The target is the plant protein Enhancer of rudimentary homolog.

Target sequence: MANRHTIILMQTSQNRATRTFMDYESITQAMDGICALYERKLKELNPAIRNLSYDIADLYNFIDGLADMSALVYDSSIHAYLPHDRQWIKQKTFQHLKKLAH

Starting nanobody, numbered sequentially along its chain: EVQLVESGGGLVQPGRSLTLSCAASGFISDSDIMGWYRQAPGKQRELVAAIYGLLIKYADSVKGRFTISRDNAKNSIYLQMNSLRPEDTALYYCAKYKDDDDDDDVTEDSYYWGQGTQVTVSS

Co-folded model of the target and the binder:
Amino acid sequence: MANRHTIILMQTSQNRATRTFMDYESITQAMDGICALYERKLKELNPAIRNLSYDIADLYNFIDGLADMSALVYDSSIHAYLPHDRQWIKQKTFQHLKKLAH
Amino acid sequence: EVQLVESGGGLVQPGRSLTLSCAASGFISDSDIMGWYRQAPGKQRELVAAIYGLLIKYADSVKGRFTISRDNAKNSIYLQMNSLRPEDTALYYCAKYKDDDDDDDVTEDSYYWGQGTQVTVSS
Repeated sequence: MANRHTIILMQTSQNRATRTFMDYESITQAMDGICALYERKLKELNPAIRNLSYDIADLYNFIDGLADMSALVYDSSIHAYLPHDRQWIKQKTFQHLKKLAH
Repeated sequence: EVQLVESGGGLVQPGRSLTLSCAASGFISDSDIMGWYRQAPGKQRELVAAIYGLLIKYADSVKGRFTISRDNAKNSIYLQMNSLRPEDTALYYCAKYKDDDDDDDVTEDSYYWGQGTQVTVSS
């Protein structure tokens, strides 16, 4: 399972200057990174709340609120990065968080 | 490999409180999916509460009465159980999801489990 290097591309507002990327060694680490990014935003917006929490719908709203978002995932069988859209990212974060219920 | 040790169980009267603790043998972080499960005699193991970073989930039957928390500095999670009822009687297990490669199939083998701590609520 080596070589599933994952690049998250996003544009946080309609301004193209807000384009950025983050890269991770795996899809799982990328999903952790996305959740951590949202959690940092929540802490910044709610600095006085000690037991801050959220649910999956809140995360989806965060993702849907970005002007653009996509992923590039390395596939070693073809030696190339495969593109994935925002819907794929939402599905992967859901699958990752579904582990909480099981 | 991670070992999980639960503590804090016991016999209490209805309406009372208990705090369960789970100590992990290694470092834990907000990226770790951890939780509390319980199993009453003759029933399947069920989720009580889970935590992943700031994300928290409770079983409907315990919402408003139980609170899960994590202290990464102590490598521990906790379950504060208030307003205990006889139906909360069970063996309570701490669990931590194993880091796994994007597999959809989640089973009991997907978690590290503690040995459990007994909670008995009886008058």

Every structure and binding effect described here is computed, and none has been measured.

## Candidate 1: Tyr52→Ile

The binder's Tyr52, in CDR2, hydrogen-bonds to target Asp32 and His96 and rests against Cys35, His96 and Leu97. Does Tyr52→Ile reduce binding to the target?

Result: Yes, it reduces predicted binding. No reliable bound arrangement emerges, so the starting design remains the running best. Isoleucine is hydrophobic but probably lacks the reach and the hydroxyl this site needs.

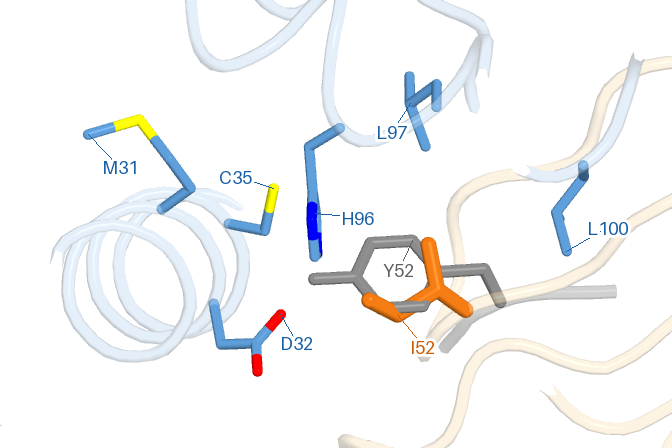
Tyr52→Ile, with the old side chain in gray, the new one in orange, and target residues including Asp32, Cys35 and His96 in blue. Only one of the repeated predictions is pictured each time, with dashes for its possible hydrogen bonds; only those that persist from model to model count as bonds in the text.

## Candidate 2: Ala50→Gln + Ile56→His + Val106→Thr

In CDR2, Ala50 touches target Leu100 and Ile56 grazes target Tyr54. In CDR3, Val106 meets target His102 through packing and a backbone hydrogen bond. Evaluate Ala50→Gln + Ile56→His + Val106→Thr: better binder, worse binder, or equivalent?

Result: Worse binder, by prediction. Its position on the target is uncertain, and the loss cannot be assigned to any one substitution.

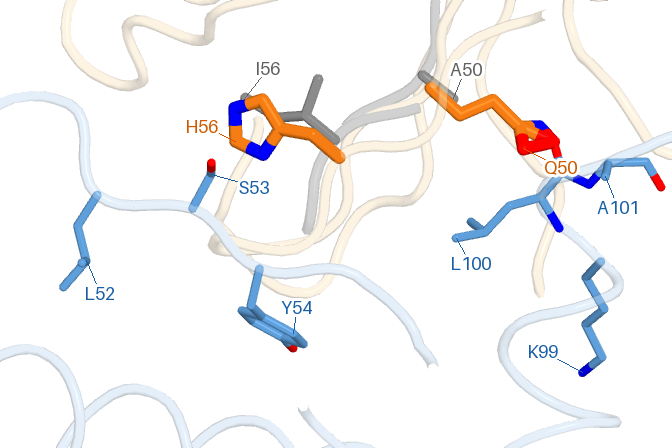
Ala50→Gln and Ile56→His, with target Tyr54, Leu100 and Ala101.

## Candidate 3: Ile33→Leu + Tyr52→Val + Asp101→Ile

Ile33 in CDR1 lies against target Lys99 and Leu100, Tyr52 bonds to target Asp32 and His96, and Asp101 in CDR3 has no lasting partner. Is it true, as my colleague thinks, that Ile33→Leu + Tyr52→Val + Asp101→Ile binds more poorly than the running best?

Result: Yes, predicted binding is far poorer. There is no dependable complex to inspect. Losing the tyrosine plausibly contributes, as in candidate 1, though the other substitutions may add to the damage.

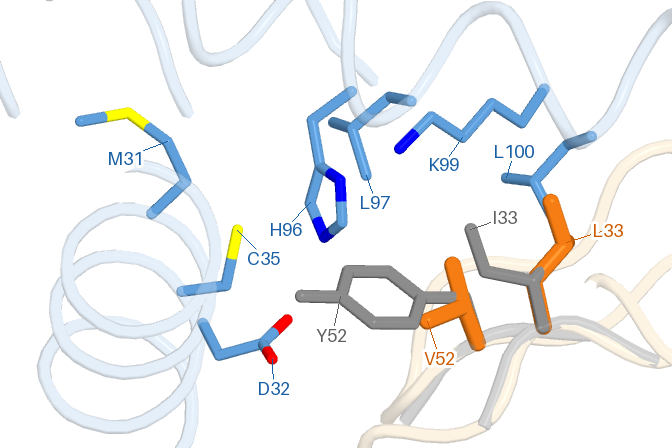
Tyr52→Val and Ile33→Leu, laid onto the earlier design's pose, with target Asp32, His96, Lys99 and Leu100.

## Candidate 4: Val106→Tyr

The binder's Val106 sits against His102, the target's last residue, and bonds to it through the backbone. How does Val106→Tyr change affinity for the target?

Result: It probably lowers it. The binder finds no convincing placement, perhaps because a large ring is hard to accommodate beside the end of the target chain.

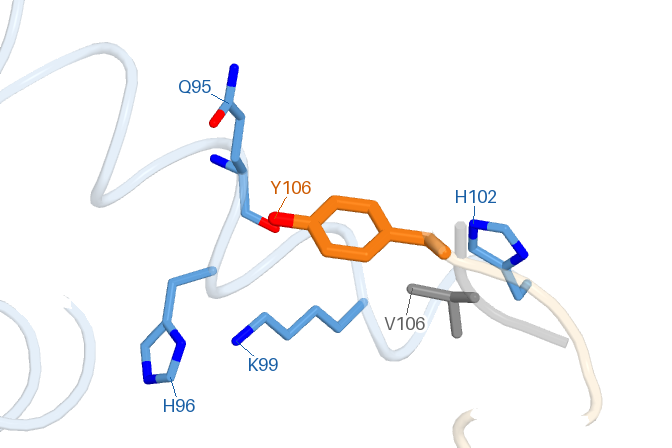
Val106→Tyr, with target His96, Lys99 and His102.

## Candidate 5: Tyr97→Pro + Asp101→Tyr + Asp102→Glu

In CDR3, Tyr97 touches target Lys99, Asp101 makes no steady contact, and Asp102 forms a salt bridge with target Arg4 and a hydrogen bond to Thr28. Should I prioritize Tyr97→Pro + Asp101→Tyr + Asp102→Glu when choosing which binders to make?

Result: No, deprioritize it; predicted binding falls. The new contacts are unresolved. Proline restricts the backbone and could distort the loop, but its effect is not isolated.

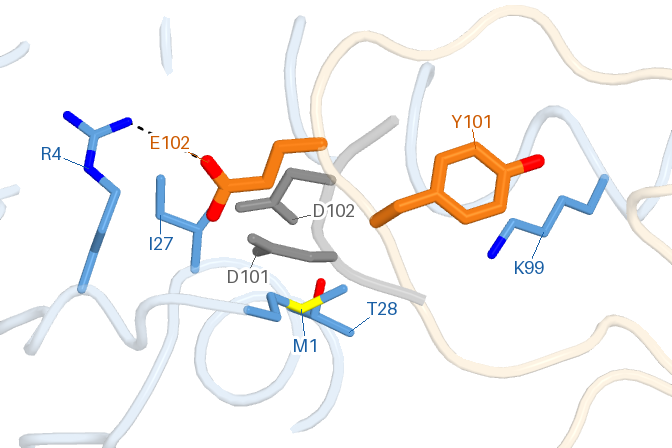
Asp101→Tyr and Asp102→Glu, with target Arg4, Ile27 and Thr28.

## Candidate 6: Tyr52→Trp + Leu54→Lys + Tyr97→Asp

Tyr52 bonds to target Asp32 and His96, and Tyr97 touches target Lys99. Leu54 in CDR2 nestles among target Glu39, Lys43, Leu52 and Tyr54. Would Tyr52→Trp + Leu54→Lys + Tyr97→Asp hurt how this binder sticks to the target?

Result: Yes, it's predicted to hurt badly. No trustworthy binding mode remains. A bulkier ring at 52 or a positive charge near target Lys43 could be responsible, as could the loss of Tyr97.

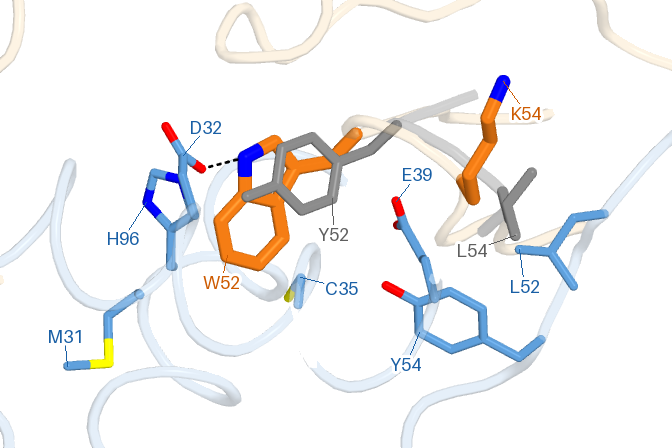
Tyr52→Trp and Leu54→Lys, with target Asp32, Glu39, Tyr54 and His96.

## Candidate 7: Ile56→Thr

The binder's Ile56 only brushes Tyr54, in a target loop. Does Ile56→Thr reduce binding to the target?

Result: No, it increases predicted binding, and this becomes the running best. Thr56 and Leu54 now both form backbone-to-backbone hydrogen bonds with target Tyr54. The binder gives up Tyr52's bond to target His96, Leu55's contact with target Leu100 and Asp102's bond to target Thr28. Threonine is smaller and more polar than isoleucine yet also favors an extended backbone, which may help the chains pair.

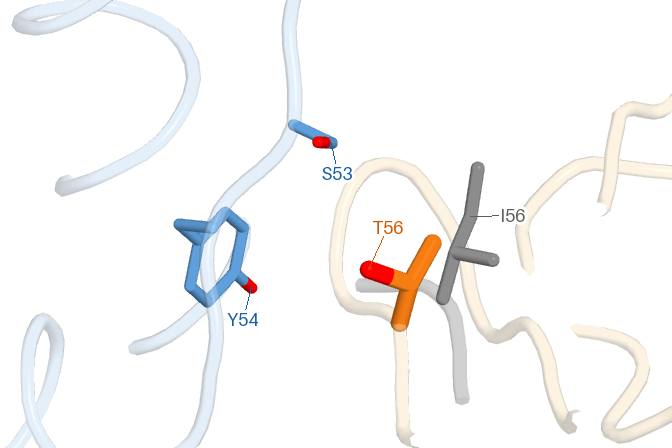
Ile56→Thr, with target Ser53 and Tyr54.

## Candidate 8: Leu54→Asn

The binder's Leu54 fits among target Glu39, Lys43, Leu52 and Tyr54, while its backbone bonds to Glu39 and Tyr54. Evaluate Leu54→Asn: better binder, worse binder, or equivalent?

Result: A far worse binder, as modelled, with no well-defined complex. Asparagine is similar in size but polar, so this patch probably needs a hydrophobic side chain.

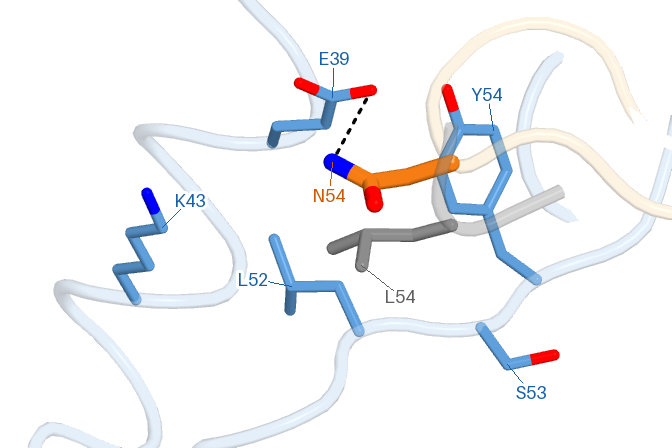
Leu54→Asn, with target Glu39, Lys43, Leu52 and Tyr54.

## Candidate 9: Gly53→Arg

Gly53 in CDR2 has no side chain and scarcely reaches Glu39, on a target helix. Is my colleague correct that Gly53→Arg binds more poorly than the running best?

Result: No, it is predicted to bind more strongly and is carried forward. Arg53 forms salt bridges with target Asp32 and Glu39 and lies along Ala36 and Glu39. Tyr52 also regains its bond to target His96. A long, positive side chain appears to complement this acidic helix face.

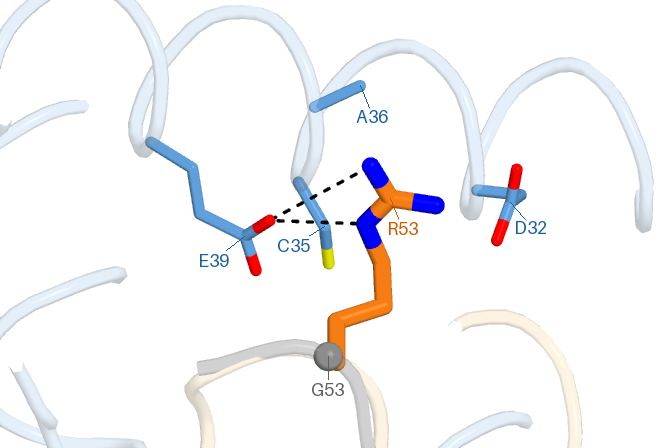
Gly53→Arg, with target Asp32, Ala36 and Glu39.

## Candidate 10: Val106→Asp

In the running best, Val106 only skims target Lys99 and His102. How does Val106→Asp change affinity for the target?

Result: It probably leaves it unchanged, and valine stays. Asp106 finds no regular partner. The binder's Asp103 picks up target Ile27, while Tyr111 loses its packing against target His102. Valine's light contacts seem to matter little in this design.

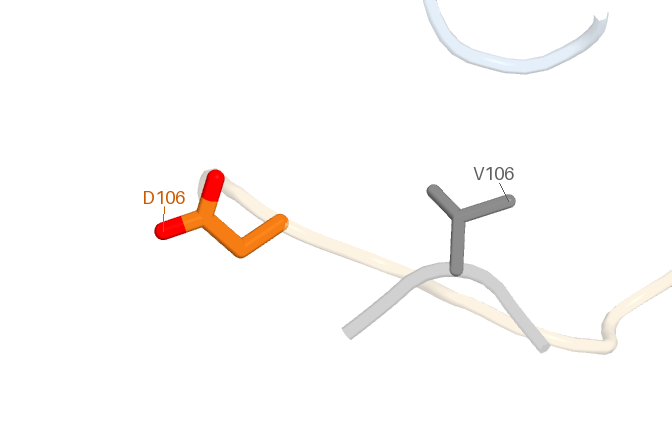
Val106→Asp, with the old binder laid onto the new pose and no target residue close enough to draw.

## Candidate 11: Ile33→Ser + Tyr52→Ile + Leu55→Phe

Ile33 touches target Lys99 and Leu100, Tyr52 bonds to target Asp32 and His96, and Leu55 in CDR2 contacts target Tyr54, Asp55 and Leu97. Should I prioritize Ile33→Ser + Tyr52→Ile + Leu55→Phe?

Result: No, deprioritize it; computed binding falls. Ser33 bonds to the backbone of target Leu100 and Phe55 adds target Ile56, but Ile52 retains only target Leu100. Leu54 also loses its backbone bond to target Glu39. Given candidate 1, removing the tyrosine is a likely contributor.

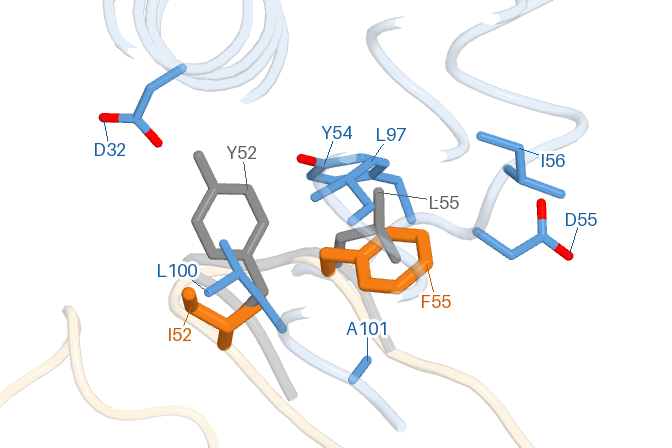
Leu55→Phe and Tyr52→Ile, with target Asp32, Tyr54, Ile56 and Leu100.

## Candidate 12: Ser31→Asn

Ser31 in CDR1 makes only glancing contact with target Asp32. Would Ser31→Asn hurt how this binder sticks to the target?

Result: No, no real effect is expected, and serine stays. Asn31 settles against target Asp32, but Arg53 loses its salt bridge to that residue. The gain and loss may cancel.

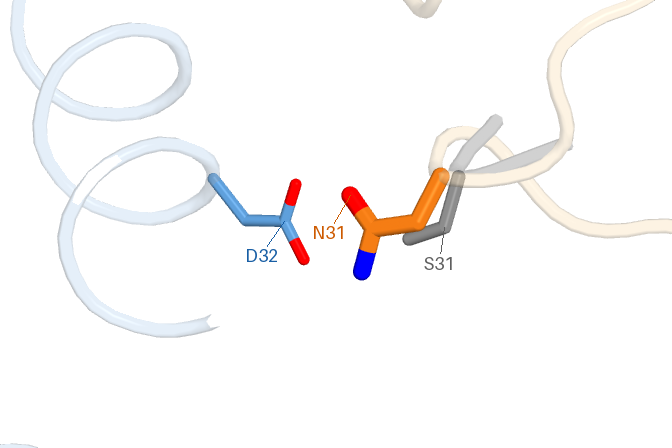
Ser31→Asn, with target Asp32.

## Candidate 13: Leu55→Phe

The binder's Leu55 lies between Tyr54 and Asp55 of the target loop and Leu97 of a target helix. Does Leu55→Phe alone reduce binding?

Result: Yes, it reduces modelled binding. Phe55 contacts target Asp55 and Leu100, and both Leu54 and Thr56 lose their backbone bonds to target Tyr54. In this setting, accommodating the larger ring seems to disturb the backbone pairing.

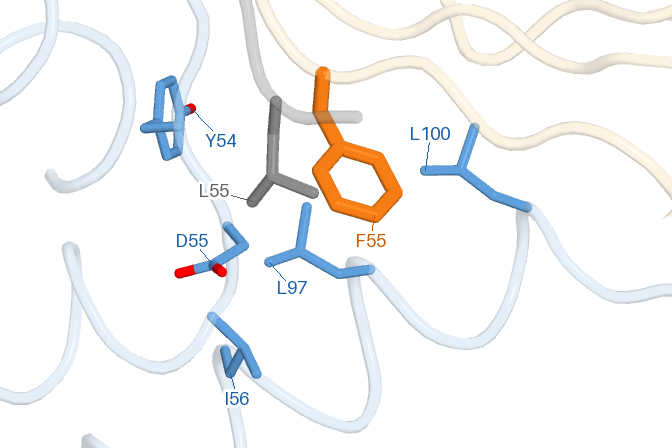
Leu55→Phe, with target Tyr54, Asp55, Leu97 and Leu100.

## Candidate 14: Ser31→Gly + Tyr52→Val + Asp102→Asn

Ser31 grazes target Asp32, Tyr52 bonds to target Asp32 and His96, and Asp102 is modelled here bonding to target Thr28. My colleague thinks Ser31→Gly + Tyr52→Val + Asp102→Asn binds more poorly than the running best. Would you agree?

Result: Yes, the prediction supports your colleague by a wide margin. The binder cannot be placed with any assurance. Valine at 52 again accompanies a large loss, though again alongside other substitutions.

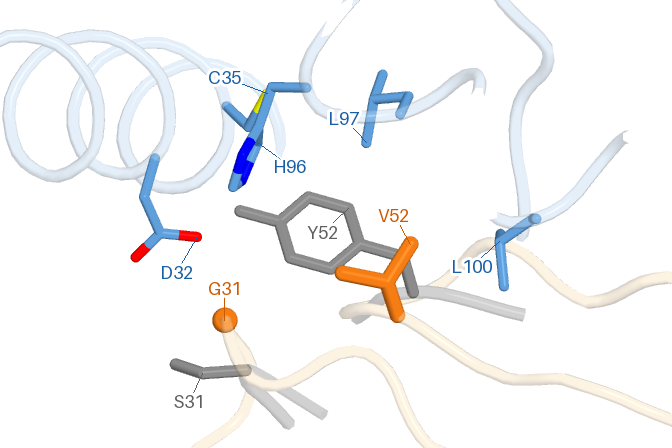
Tyr52→Val and Ser31→Gly, with target Asp32, Cys35 and His96.

## Candidate 15: Tyr52→Ile

With Arg53 and Thr56 present, Tyr52 bonds to target Asp32 and His96 and touches Cys35, His96, Leu97 and Leu100. Evaluate Tyr52→Ile here: better binder, worse binder, or equivalent?

Result: Worse binder, by prediction. Ile52 touches only target Leu100. The gains at neighboring positions apparently do not make tyrosine's reach and hydrogen bonding dispensable.

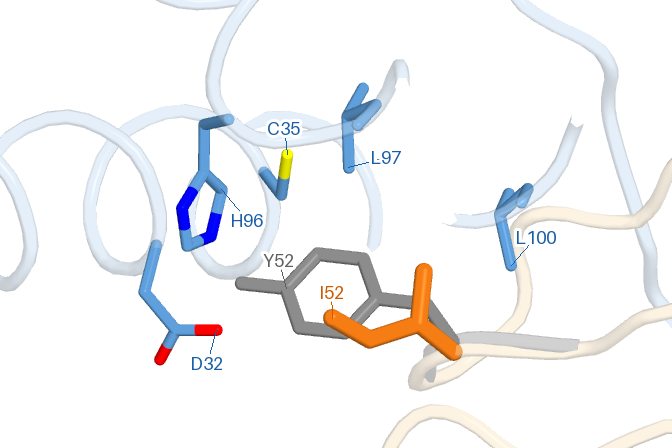
Tyr52→Ile, with target Asp32, His96 and Leu100.

## Candidate 16: Ile33→Ser + Leu55→Phe + Glu108→Asp

Ile33 rests on target Lys99 and Leu100, and Leu55 on target Tyr54, Asp55 and Leu97. Glu108 in CDR3 just reaches target His102. How does Ile33→Ser + Leu55→Phe + Glu108→Asp change affinity?

Result: It probably raises it, and all three substitutions enter the running best. Ser33 touches target Leu100 and bonds to its backbone, Phe55 keeps leucine's partners and adds target Ile56, and Asp108 makes no lasting contact. Arg53 gains a bond to the backbone of target Asp32, while Tyr52 lets go of target Cys35 and His96.

Phe55 alone is unfavorable, so context matters. The smaller Ser33 may let the ring seat differently, since candidate 11 shows the same contacts for this pair, but no single substitution can take the credit.

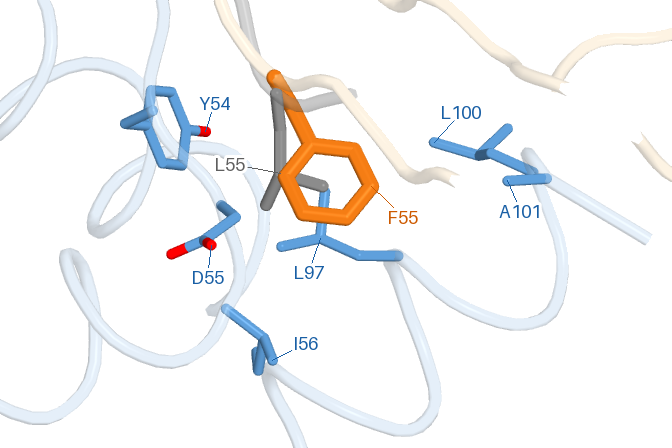
Leu55→Phe, with target Tyr54, Asp55, Ile56 and Leu97.

## Candidate 17: Tyr52→Leu

The binder's Tyr52 now just bonds to target Asp32 and leans on Leu100. Should I prioritize Tyr52→Leu?

Result: No, deprioritize it; predicted binding falls sharply. Leu52 still touches target Leu100 but has no hydroxyl for Asp32, and Arg53 loses its bond to that residue's backbone. Tyrosine's link to target Asp32 therefore looks important, perhaps partly because it helps position the arginine.

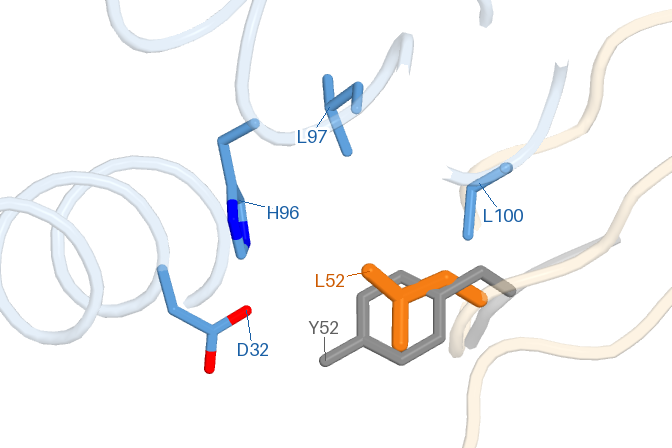
Tyr52→Leu, with target Asp32, His96 and Leu100.

## Candidate 18: Phe55→Gly

The binder's Phe55 fills the space among target Tyr54, Asp55, Ile56 and Leu97. Would Phe55→Gly hurt how this binder sticks to the target?

Result: Yes, it's predicted to hurt a great deal. No credible bound structure emerges. Glycine probably leaves a hydrophobic gap and loosens the backbone that pairs with the target.

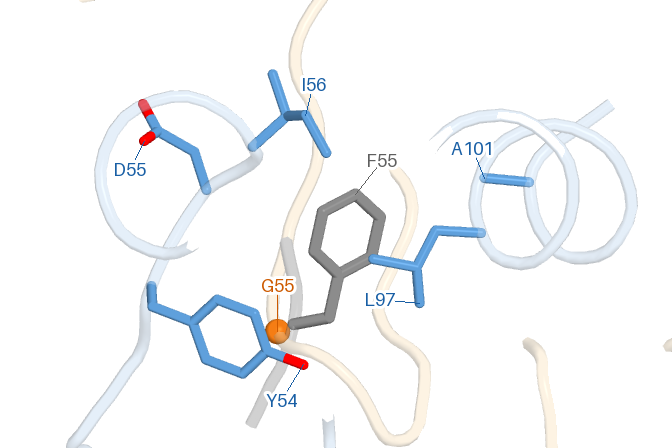
Phe55→Gly, laid onto the earlier design's pose, with target Tyr54, Asp55, Ile56 and Leu97.

## What the target wants

The overall best is candidate 16, predicted to bind far better than the start. It carries Ile33→Ser + Gly53→Arg + Leu55→Phe + Ile56→Thr + Glu108→Asp.

Final sequence: EVQLVESGGGLVQPGRSLTLSCAASGFISDSDSMGWYRQAPGKQRELVAAIYRLFTKYADSVKGRFTISRDNAKNSIYLQMNSLRPEDTALYYCAKYKDDDDDDDVTDDSYYWGQGTQVTVSS

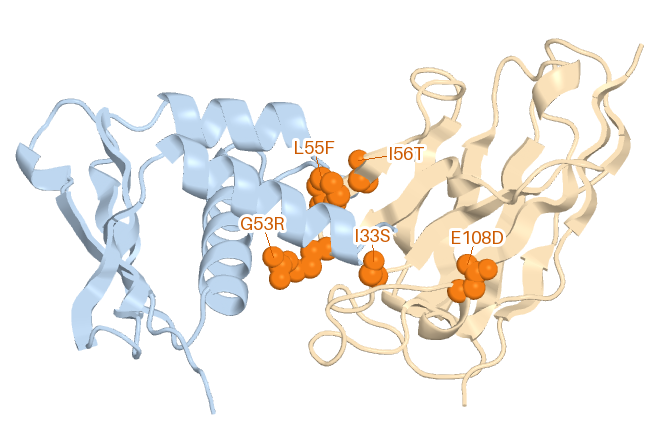
The whole final complex, with the target pale blue, the binder pale orange and the side chains that differ from the start as orange spheres.

The predictions favor an interface carried by binder positions 52 to 56. They favor tyrosine at 52 to reach target Asp32, and arginine at 53 to meet the acidic target residues Asp32 and Glu39. Leucine at 54 suits the patch around target Leu52 and Tyr54, and threonine at 56 supports backbone pairing with that loop. Position 55 needs hydrophobic bulk against target Leu97, with phenylalanine coming out ahead only alongside Ser33 and Asp108. Around this core, Ser33 and Tyr97 meet target Leu100, while Val106 and Tyr111 meet target His102.

The predictions argue against aliphatic replacements for Tyr52, polar side chains at 54, glycine at 55, tyrosine at 106, and changes that break the backbone pairing with target Tyr54. Asparagine at 31 and aspartate at 106 appear tolerated but bring no expected gain.